The target is 5-carboxymethyl-2-hydroxymuconate isomerase from Burkholderiales. The site is a helical stretch of its surface, and the binder is a nanobody. Every structure, outcome and claim about binding here comes from computational prediction rather than measurement.

Target sequence: MPHFILHHSANLNELHVGRCLTAVNAALAASGHFEEIDIKSRAFQAEQFLVGVEARGRAFVAGTLSVLTGRSDDTRREMGAIALKALVSAIAPTSELHIQVSVEVVEIQRETYAKAVIAG

Starting nanobody: QVQLVESGGGLVQAGGSLRLSCAASGFTSSIAAMAWFRRAPGKEREFVAAINWRDGSTYYADSVKGRFTISRDHAKNTVSLQMNSLRPEDTAVYYCAAQKVYVTTPDFAIFYDYWGQGTRVTVSA

The predicted pose of the binder on its target:
Amino acid sequence: MPHFILHHSANLNELHVGRCLTAVNAALAASGHFEEIDIKSRAFQAEQFLVGVEARGRAFVAGTLSVLTGRSDDTRREMGAIALKALVSAIAPTSELHIQVSVEVVEIQRETYAKAVIAG
Amino acid sequence: QVQLVESGGGLVQAGGSLRLSCAASGFTSSIAAMAWFRRAPGKEREFVAAINWRDGSTYYADSVKGRFTISRDHAKNTVSLQMNSLRPEDTAVYYCAAQKVYVTTPDFAIFYDYWGQGTRVTVSA
């Protein structure tokens, strides 16, 4: 059901990715929009990255939340806000970097989504 | 670490005007944006207006556009809400709020780290 994918720039040495994913999953679970066990998240580091045209002092943390169709625009805006707040709260403040943090919400077609559970 | 105190609430007749003020104190250098929210009797809190502290960009709920104006004063660490053409449906407790981290969706209350106690506005028919 919901999948959360986090991409971040390689220059975030103090980013605790596990803490970020935990915070996002906990906030989404508490929102009442999802069954807790269905929330699946993962992260990827961008080894090669650029923010604008400057090589130093800039970073990103970009989340994508995939949800099934059938929710209103207002509900999807809320889901994105909940995830963004959790993500920002898990990122330590710094004076060394300008960090852009974002979450986008995308829809997966409910009618074509297939899922199975193994061992449990 | 940041305290927000609202003032300027009161009773006013429909069509009238009122100006709310919110003074920030404490560790105010951390403020990235300030906003007004309101809660009408029996309703959920709703966004009214926000202002980016650094560049002065403003954002308004559709229900108040053209009638309300948010402004800031850096020297006094205050944000104000000028409310014109008031309607009975504007009756609410108005809350001042502040963000530590700027976000592009200022209408979500979860992004505001500091909140005032509220000031009551009553608009009579």
């Amino acid at each position: 059901m919901p999948h959360f994918i986090l991409h971040h720039s390689a220059n975030l040495n103090e980013l605790h990715v596990g803490r970020c994913l935990t915070a996002v999953n906990a906030a989404l679970a508490a929102s009442g929009h999802f069954e807790e066990i269905d929330i699946k998240s993962r992260a990827f580091q961008a080894e090669q990255f650029l923010v604008g045209v400057e090589a130093r002092g800039r970073a990103f943390v970009a989340g994508t939340l995939s949800v099934l169709t059938g929710r209103s625009d207002d509900t999807r805006r809320e889901m994105g806000a909940i995830a963004l707040k959790a993500l920002v709260s898990a990122i330590a403040p710094t004076s060394e970097l300008h960090i852009q943090v974002s979450v986008e919400v995308v829809e997966i077609q409910r009618e074509t989504y297939a899922k199975a559970v193994i061992a449990g | 670490q940041v305290q927000l105190v609202e003032s300027g609430g009161g009773l006013v007749q429909a069509g009238g005007s009122l100006r709310l003020s919110c003074a920030a104190s404490g560790f105010t250098s951390s403020i990235a944006a300030m906003a007004w929210f309101r809660r009408a009797p029996g309703k959920e809190r709703e966004f009214v207006a926000a202002i980016n502290w650094r560049d002065g960009s403003t954002y308004y709920a559709d229900s108040v556009k053209g009638r309300f104006t948010i402004s800031r004063d850096h020297a006094k660490n205050t944000v104000s809400l000028q409310m014109n053409s008031l309607r009975p449906e504007d009756t609410a407790v108005y809350y001042c709020a502040a963000q530590k981290v700027y976000v592009t969706t200022p209408d979500f209350a979860i992004f505001y780290d500091y909140w005032g106690q509220g000031t009551r506005v009553t608009v009579s028919a």

Residues are numbered sequentially along each chain, not by an antibody scheme. The starting nanobody engages through its CDR3 loop, where Asp107 and Asp113 form salt bridges with target Arg77 and Lys85, respectively. Binder Phe108 lies against target Arg77, Glu78 and Ala81, and binder Phe111 against Ala81, Leu84 and Lys85. Binder Ile110 touches target Ala81 and Lys85, with a backbone hydrogen bond to the latter, while binder Val101 meets target Val88. This design is the first current lead.

Q: How does it respond to F108S with D113E?

A: The variant comes out far behind in the prediction. Serine removes the ring that covers target Arg77, Glu78 and Ala81, while glutamate lengthens the acid paired with Lys85. No reliable binding arrangement emerges, and neither swap can be blamed alone.

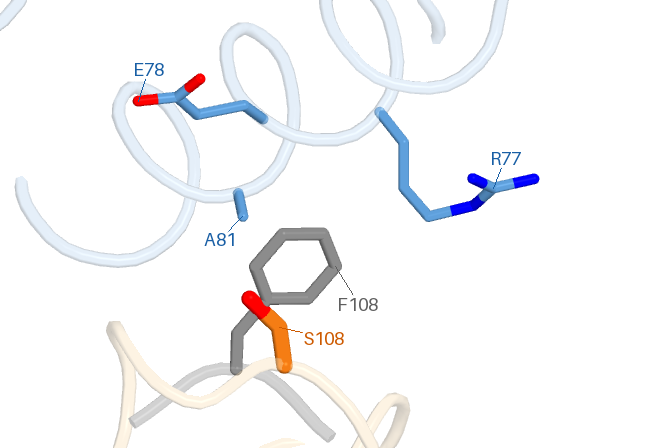
F108S beside target Arg77, Glu78 and Ala81, with the old side chain gray, the new one orange and target residues blue. In every panel, a dashed line is a polar contact in that particular model; the text goes by what most predictions agree on, which may be fewer bonds.

Q: What follows from N52G and T105Q?

A: The calculation favors this variant, which becomes the current lead. Binder position 52, in CDR2, has no consistent target contact before or after, and position 105 only grazes target Arg77 either way. Binder Ile110 even loses its hydrogen bond, so the contacts do not explain the gain.

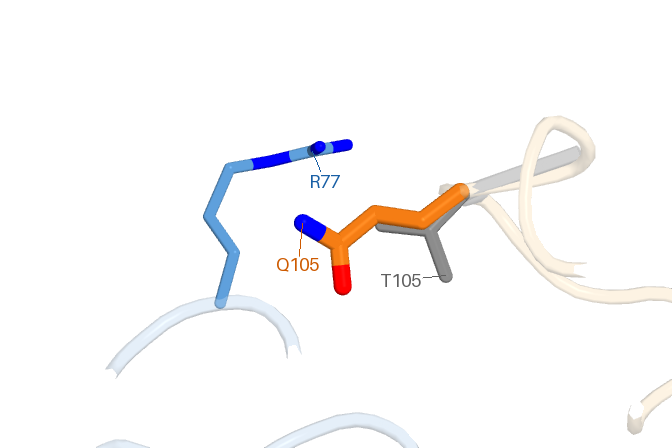
T105Q beside target Arg77.

Q: What does V101W do?

A: It is about level by the score and is not kept. The larger side chain rests on target Pro93 instead of Val88, perhaps trading one nonpolar contact for a comparable one.

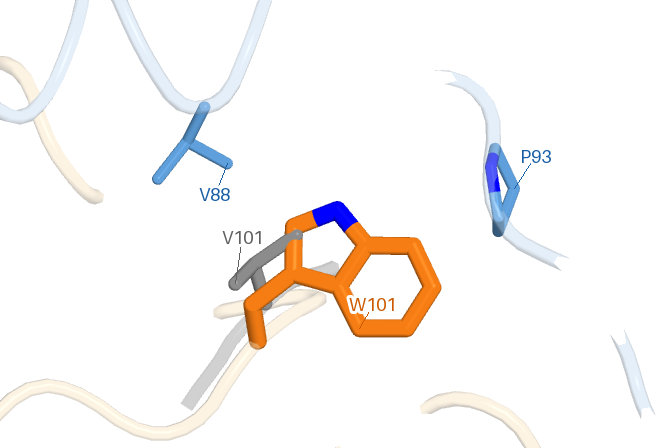
V101W with target Val88 and Pro93.

Q: How does V101W fare together with Q99G?

A: This variant is expected to be a stronger binder and becomes the current lead. Trp101 now keeps valine's contact with target Val88, and binder Ile110 regains its hydrogen bond to target Lys85. Neither glutamine nor glycine at 99 steadily touches the target, so glycine may give the loop room or flexibility to seat the tryptophan.

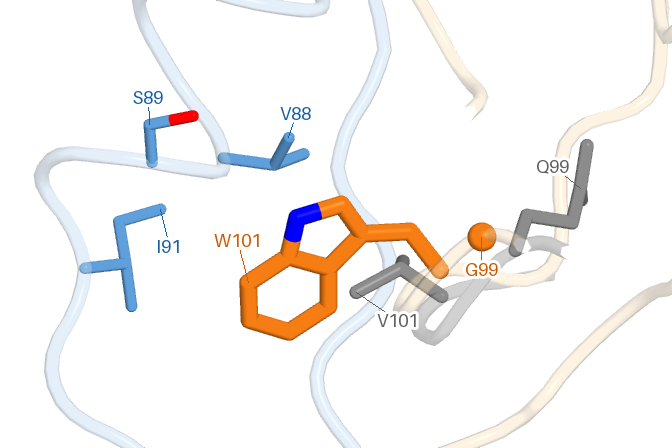
V101W and Q99G with target Val88, Ser89 and Ile91.

Q: What happens with D107E and I110R?

A: The variant is far inferior by the score. Glutamate lengthens the side chain that pairs with target Arg77. Arginine replaces a nonpolar group lying on target Ala81, Ile82 and Lys85, bringing positive charge near that lysine. Either could be disruptive, but the modelled complex is too uncertain to show new contacts.

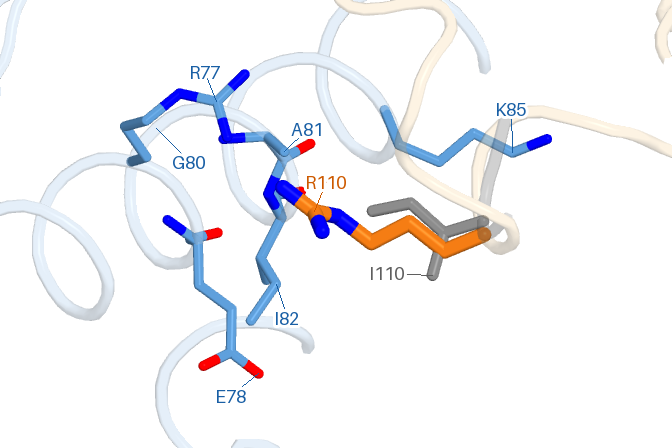
I110R, overlaid on the earlier design's pose, with target residues including Ala81, Ile82 and Lys85.

Q: Where do F108L and F111W leave the design?

A: The prediction is roughly a tie, so the current lead stays. The smaller Leu108 retains target Arg77 but loses Glu78 and Ala81. Trp111 retains target Leu84 and Lys85 but also loses Ala81. Its broader ring might offset these losses, though the pairing cannot establish that.

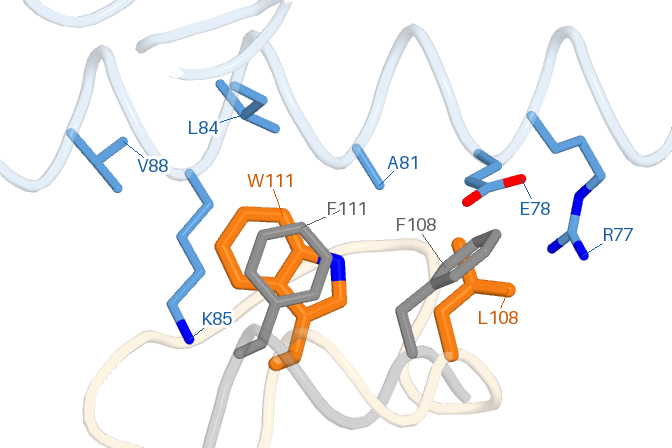
F108L and F111W with target Arg77, Glu78, Ala81, Leu84, Lys85 and Val88.

Q: What about F108H and F111Y?

A: The calculation strongly disfavors them. His108 keeps target Glu78 and Ala81 but loses Arg77, while Tyr111 keeps Ala81 and Leu84 but loses Lys85. Both rings are more polar than phenylalanine and may sit less well against the hydrocarbon stems of those two basic residues.

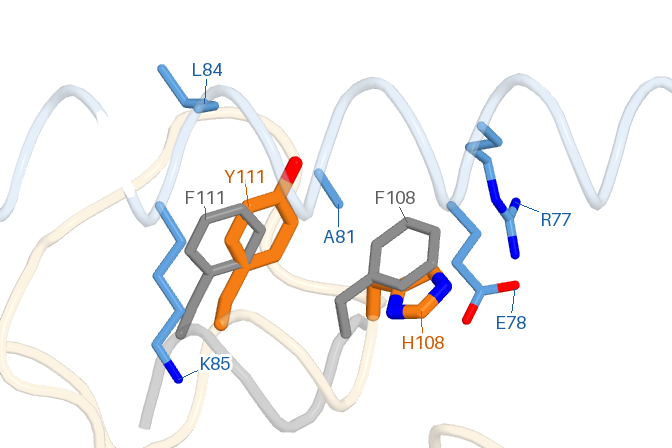
F108H and F111Y with target Arg77, Glu78, Ala81, Leu84 and Lys85.

Q: How does Y102W compare?

A: It comes out ahead in the prediction and is carried forward in the current lead. Neither ring at 102 makes a lasting target contact, but the binder's neighboring Val103 now reaches target Leu84. The benefit may be indirect, through a shift in the loop that brings two nonpolar side chains together.

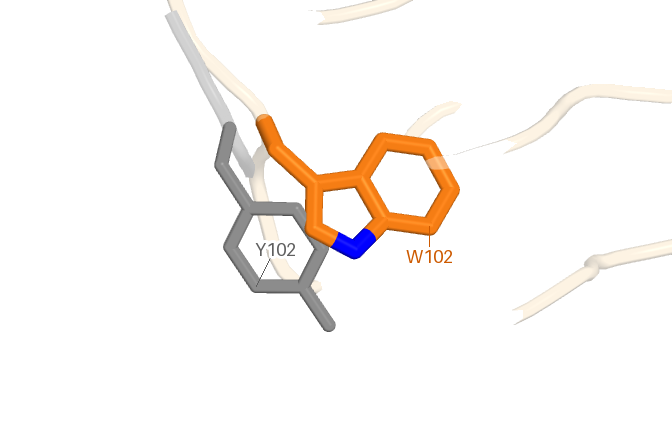
Y102W, with no target residue near enough to be drawn.

Q: What is the effect of W101V with F108L?

A: A much weaker binder is expected. Val101 still touches target Lys85, Val88 and Ser89, as Trp101 does in the current lead, but Leu108 keeps only Arg77. Binder Ile110 also stops nestling against target Ala81 and Lys85, and binder Phe111 leaves Leu84, suggesting that the two smaller side chains together loosen the wider interface.

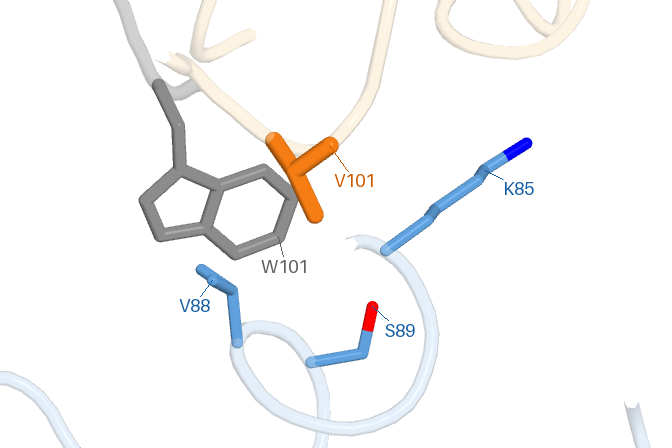
W101V with target Lys85, Val88 and Ser89.

Q: And W101V with Q105L?

A: By the score, this variant is far inferior. Val101 only brushes target Val88, where tryptophan spans Lys85, Val88 and Ser89. Leu105, like glutamine, hardly reaches target Arg77. The visible loss is at 101, although both swaps may contribute.

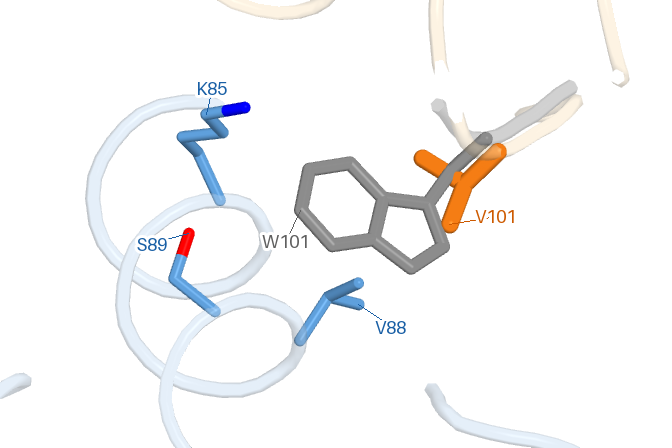
W101V beside target Lys85, Val88 and Ser89.

Q: What does F108E do?

A: It falls behind in the prediction. Glu108 gains a salt bridge with target Arg77 and still touches Ala81, but loses Glu78, and binder Val103 parts from target Leu84. The charge pair apparently cannot replace the ring's broad surface, and the nearby acidic Glu78 may repel the new glutamate.

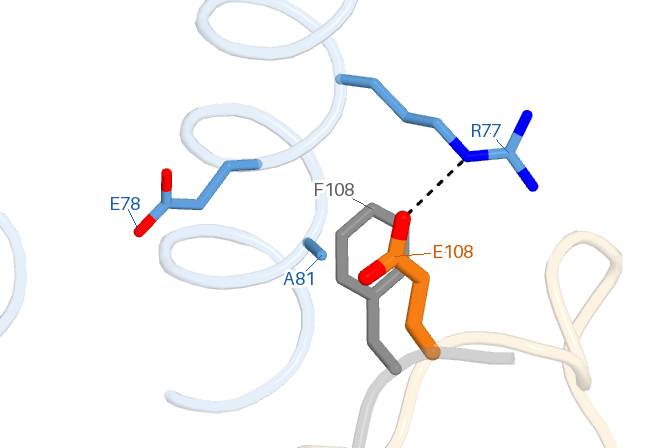
F108E with target Arg77, Glu78 and Ala81.

Q: How do F111Y and D113Y fare?

A: The pair is disfavored by the calculation. Tyr111 loses target Leu84. Tyr113 lies against target Lys85 and hydrogen bonds to Ser89, but gives up the salt bridge, and binder Trp101 loses its Lys85 contact. The new interactions seem too little to repay those losses.

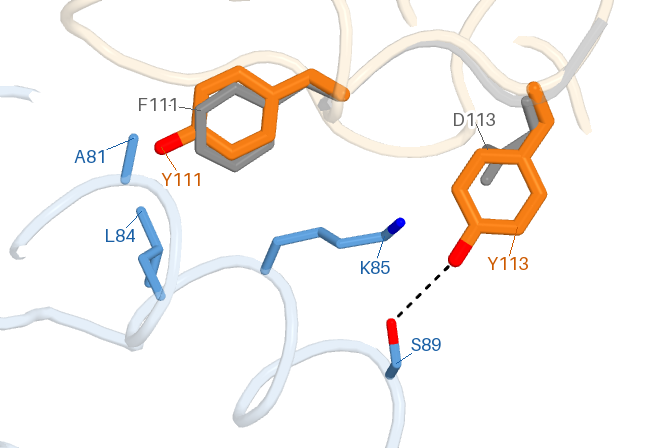
F111Y and D113Y with target Ala81, Leu84, Lys85 and Ser89.

Q: What comes of D107G with F108Y?

A: The variant is expected to be a much weaker binder. Gly107 has no side chain to pair with target Arg77 and makes no stable contact. Tyr108 stays on target Arg77 and Ala81 but loses Glu78. The missing salt bridge is a plausible cause, though its effect is not isolated.

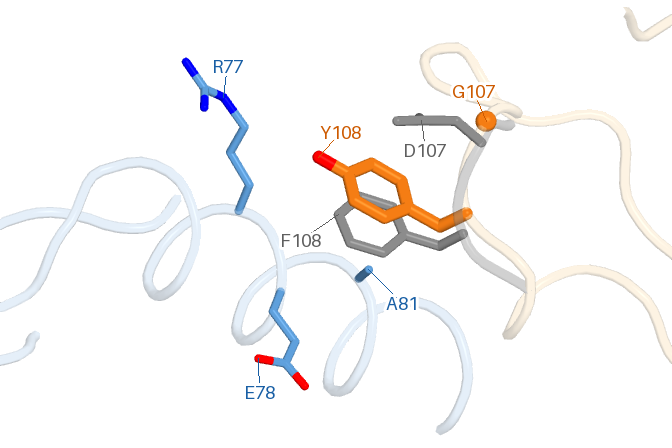
D107G and F108Y with target Arg77, Glu78 and Ala81.

Q: How does the design take Y59F and F108H?

A: The result is inferior by the score. In CDR2, Phe59 loses tyrosine's faint contact with target Arg77. His108 touches target Glu78 and Ala81 and adds a hydrogen bond to Glu78, but again leaves Arg77. That bond apparently does not make up for the other changes.

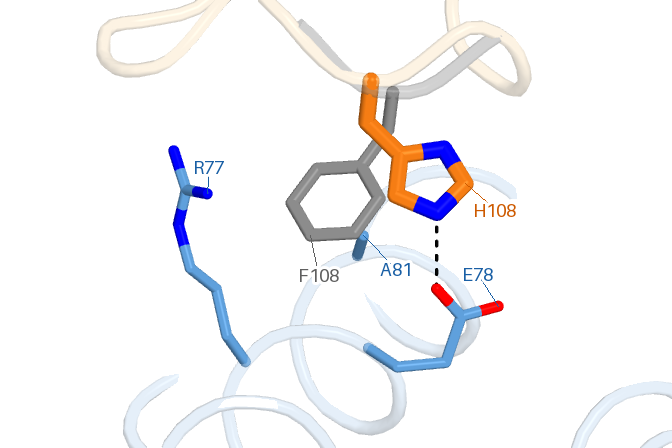
F108H with target Arg77, Glu78 and Ala81.

Q: What does W101V do by itself?

A: The calculation disfavors it. Valine holds only target Val88, giving up Lys85 and Ser89, and binder Ile110 loses its backbone hydrogen bond. This isolates a benefit of tryptophan in the current lead. Since it makes little difference before Q99G and Y102W, its value seems to depend on the surrounding loop.

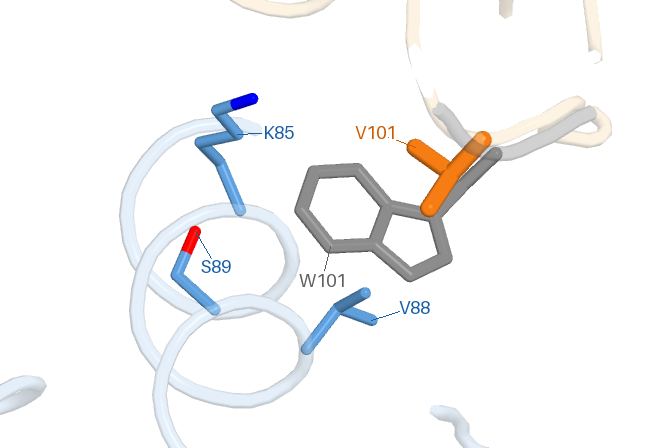
W101V alongside target Lys85, Val88 and Ser89.

Q: What follows from F111V and D113P?

A: The prediction puts this variant far behind, and it cannot be placed on the target with confidence. Valine removes the ring covering target Ala81, Leu84 and Lys85. Proline removes the charge that pairs with Lys85 and may also distort the backbone.

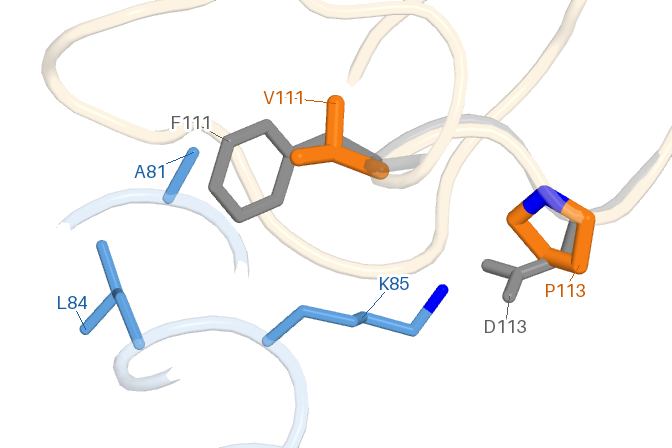
F111V and D113P, overlaid on the earlier design's pose, with target Ala81, Leu84 and Lys85.

Q: How do F108Y and F111L compare?

A: They are heavily disfavored by the calculation. The swaps add a hydroxyl to one of the rings flanking target Ala81 and replace the other with a smaller, branched group. This may spoil their joint fit, but there is no trustworthy arrangement from which to read new contacts.

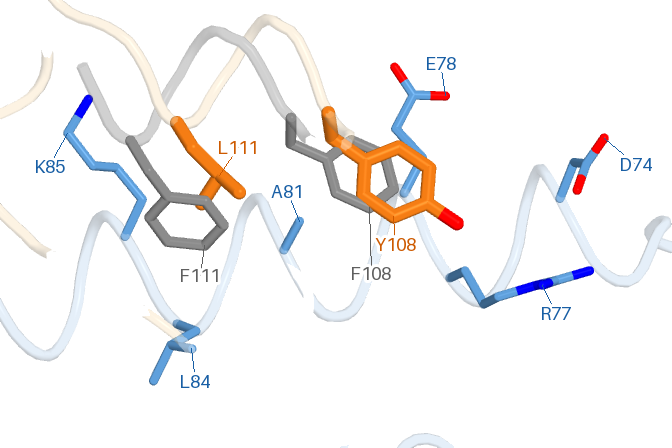
F108Y and F111L with target residues including Arg77, Glu78, Ala81, Leu84 and Lys85.

The best design overall carries N52G, Q99G, V101W, Y102W and T105Q. It comes out far ahead of the start in the prediction, with a confidently modelled interface.

Final nanobody: QVQLVESGGGLVQAGGSLRLSCAASGFTSSIAAMAWFRRAPGKEREFVAAIGWRDGSTYYADSVKGRFTISRDHAKNTVSLQMNSLRPEDTAVYYCAAGKWWVTQPDFAIFYDYWGQGTRVTVSA

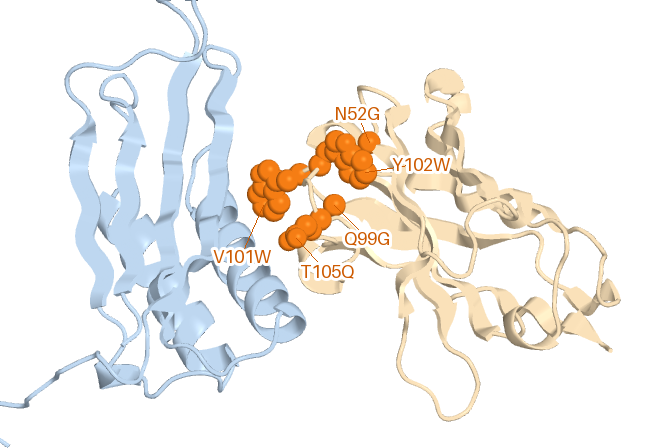
The whole final complex, with the target pale blue, the binder pale orange and side chains that differ from the start as orange spheres.

Against this target, the predictions favor a CDR3 with a nonpolar center and an acid on either side. Binder Phe108, Ile110 and Phe111 cover target Ala81 and its neighbors, while binder Asp107 and Asp113 pair with target Arg77 and Lys85. Of these five positions, only 108 is changed alone, so the other preferences are less certain. The predictions also favor a large ring at binder position 101, spanning target Lys85, Val88 and Ser89, and nonpolar Val103 against target Leu84. Binder Gly99 and Trp102 appear to support those contacts indirectly.

The swaps to avoid are those that put polar or charged groups in the center, alter the aspartates, or shrink Trp101 in the final loop. Leu108 with Trp111 is tolerated without gain, and variants that add a polar interaction while giving up existing packing are predicted to bind more weakly.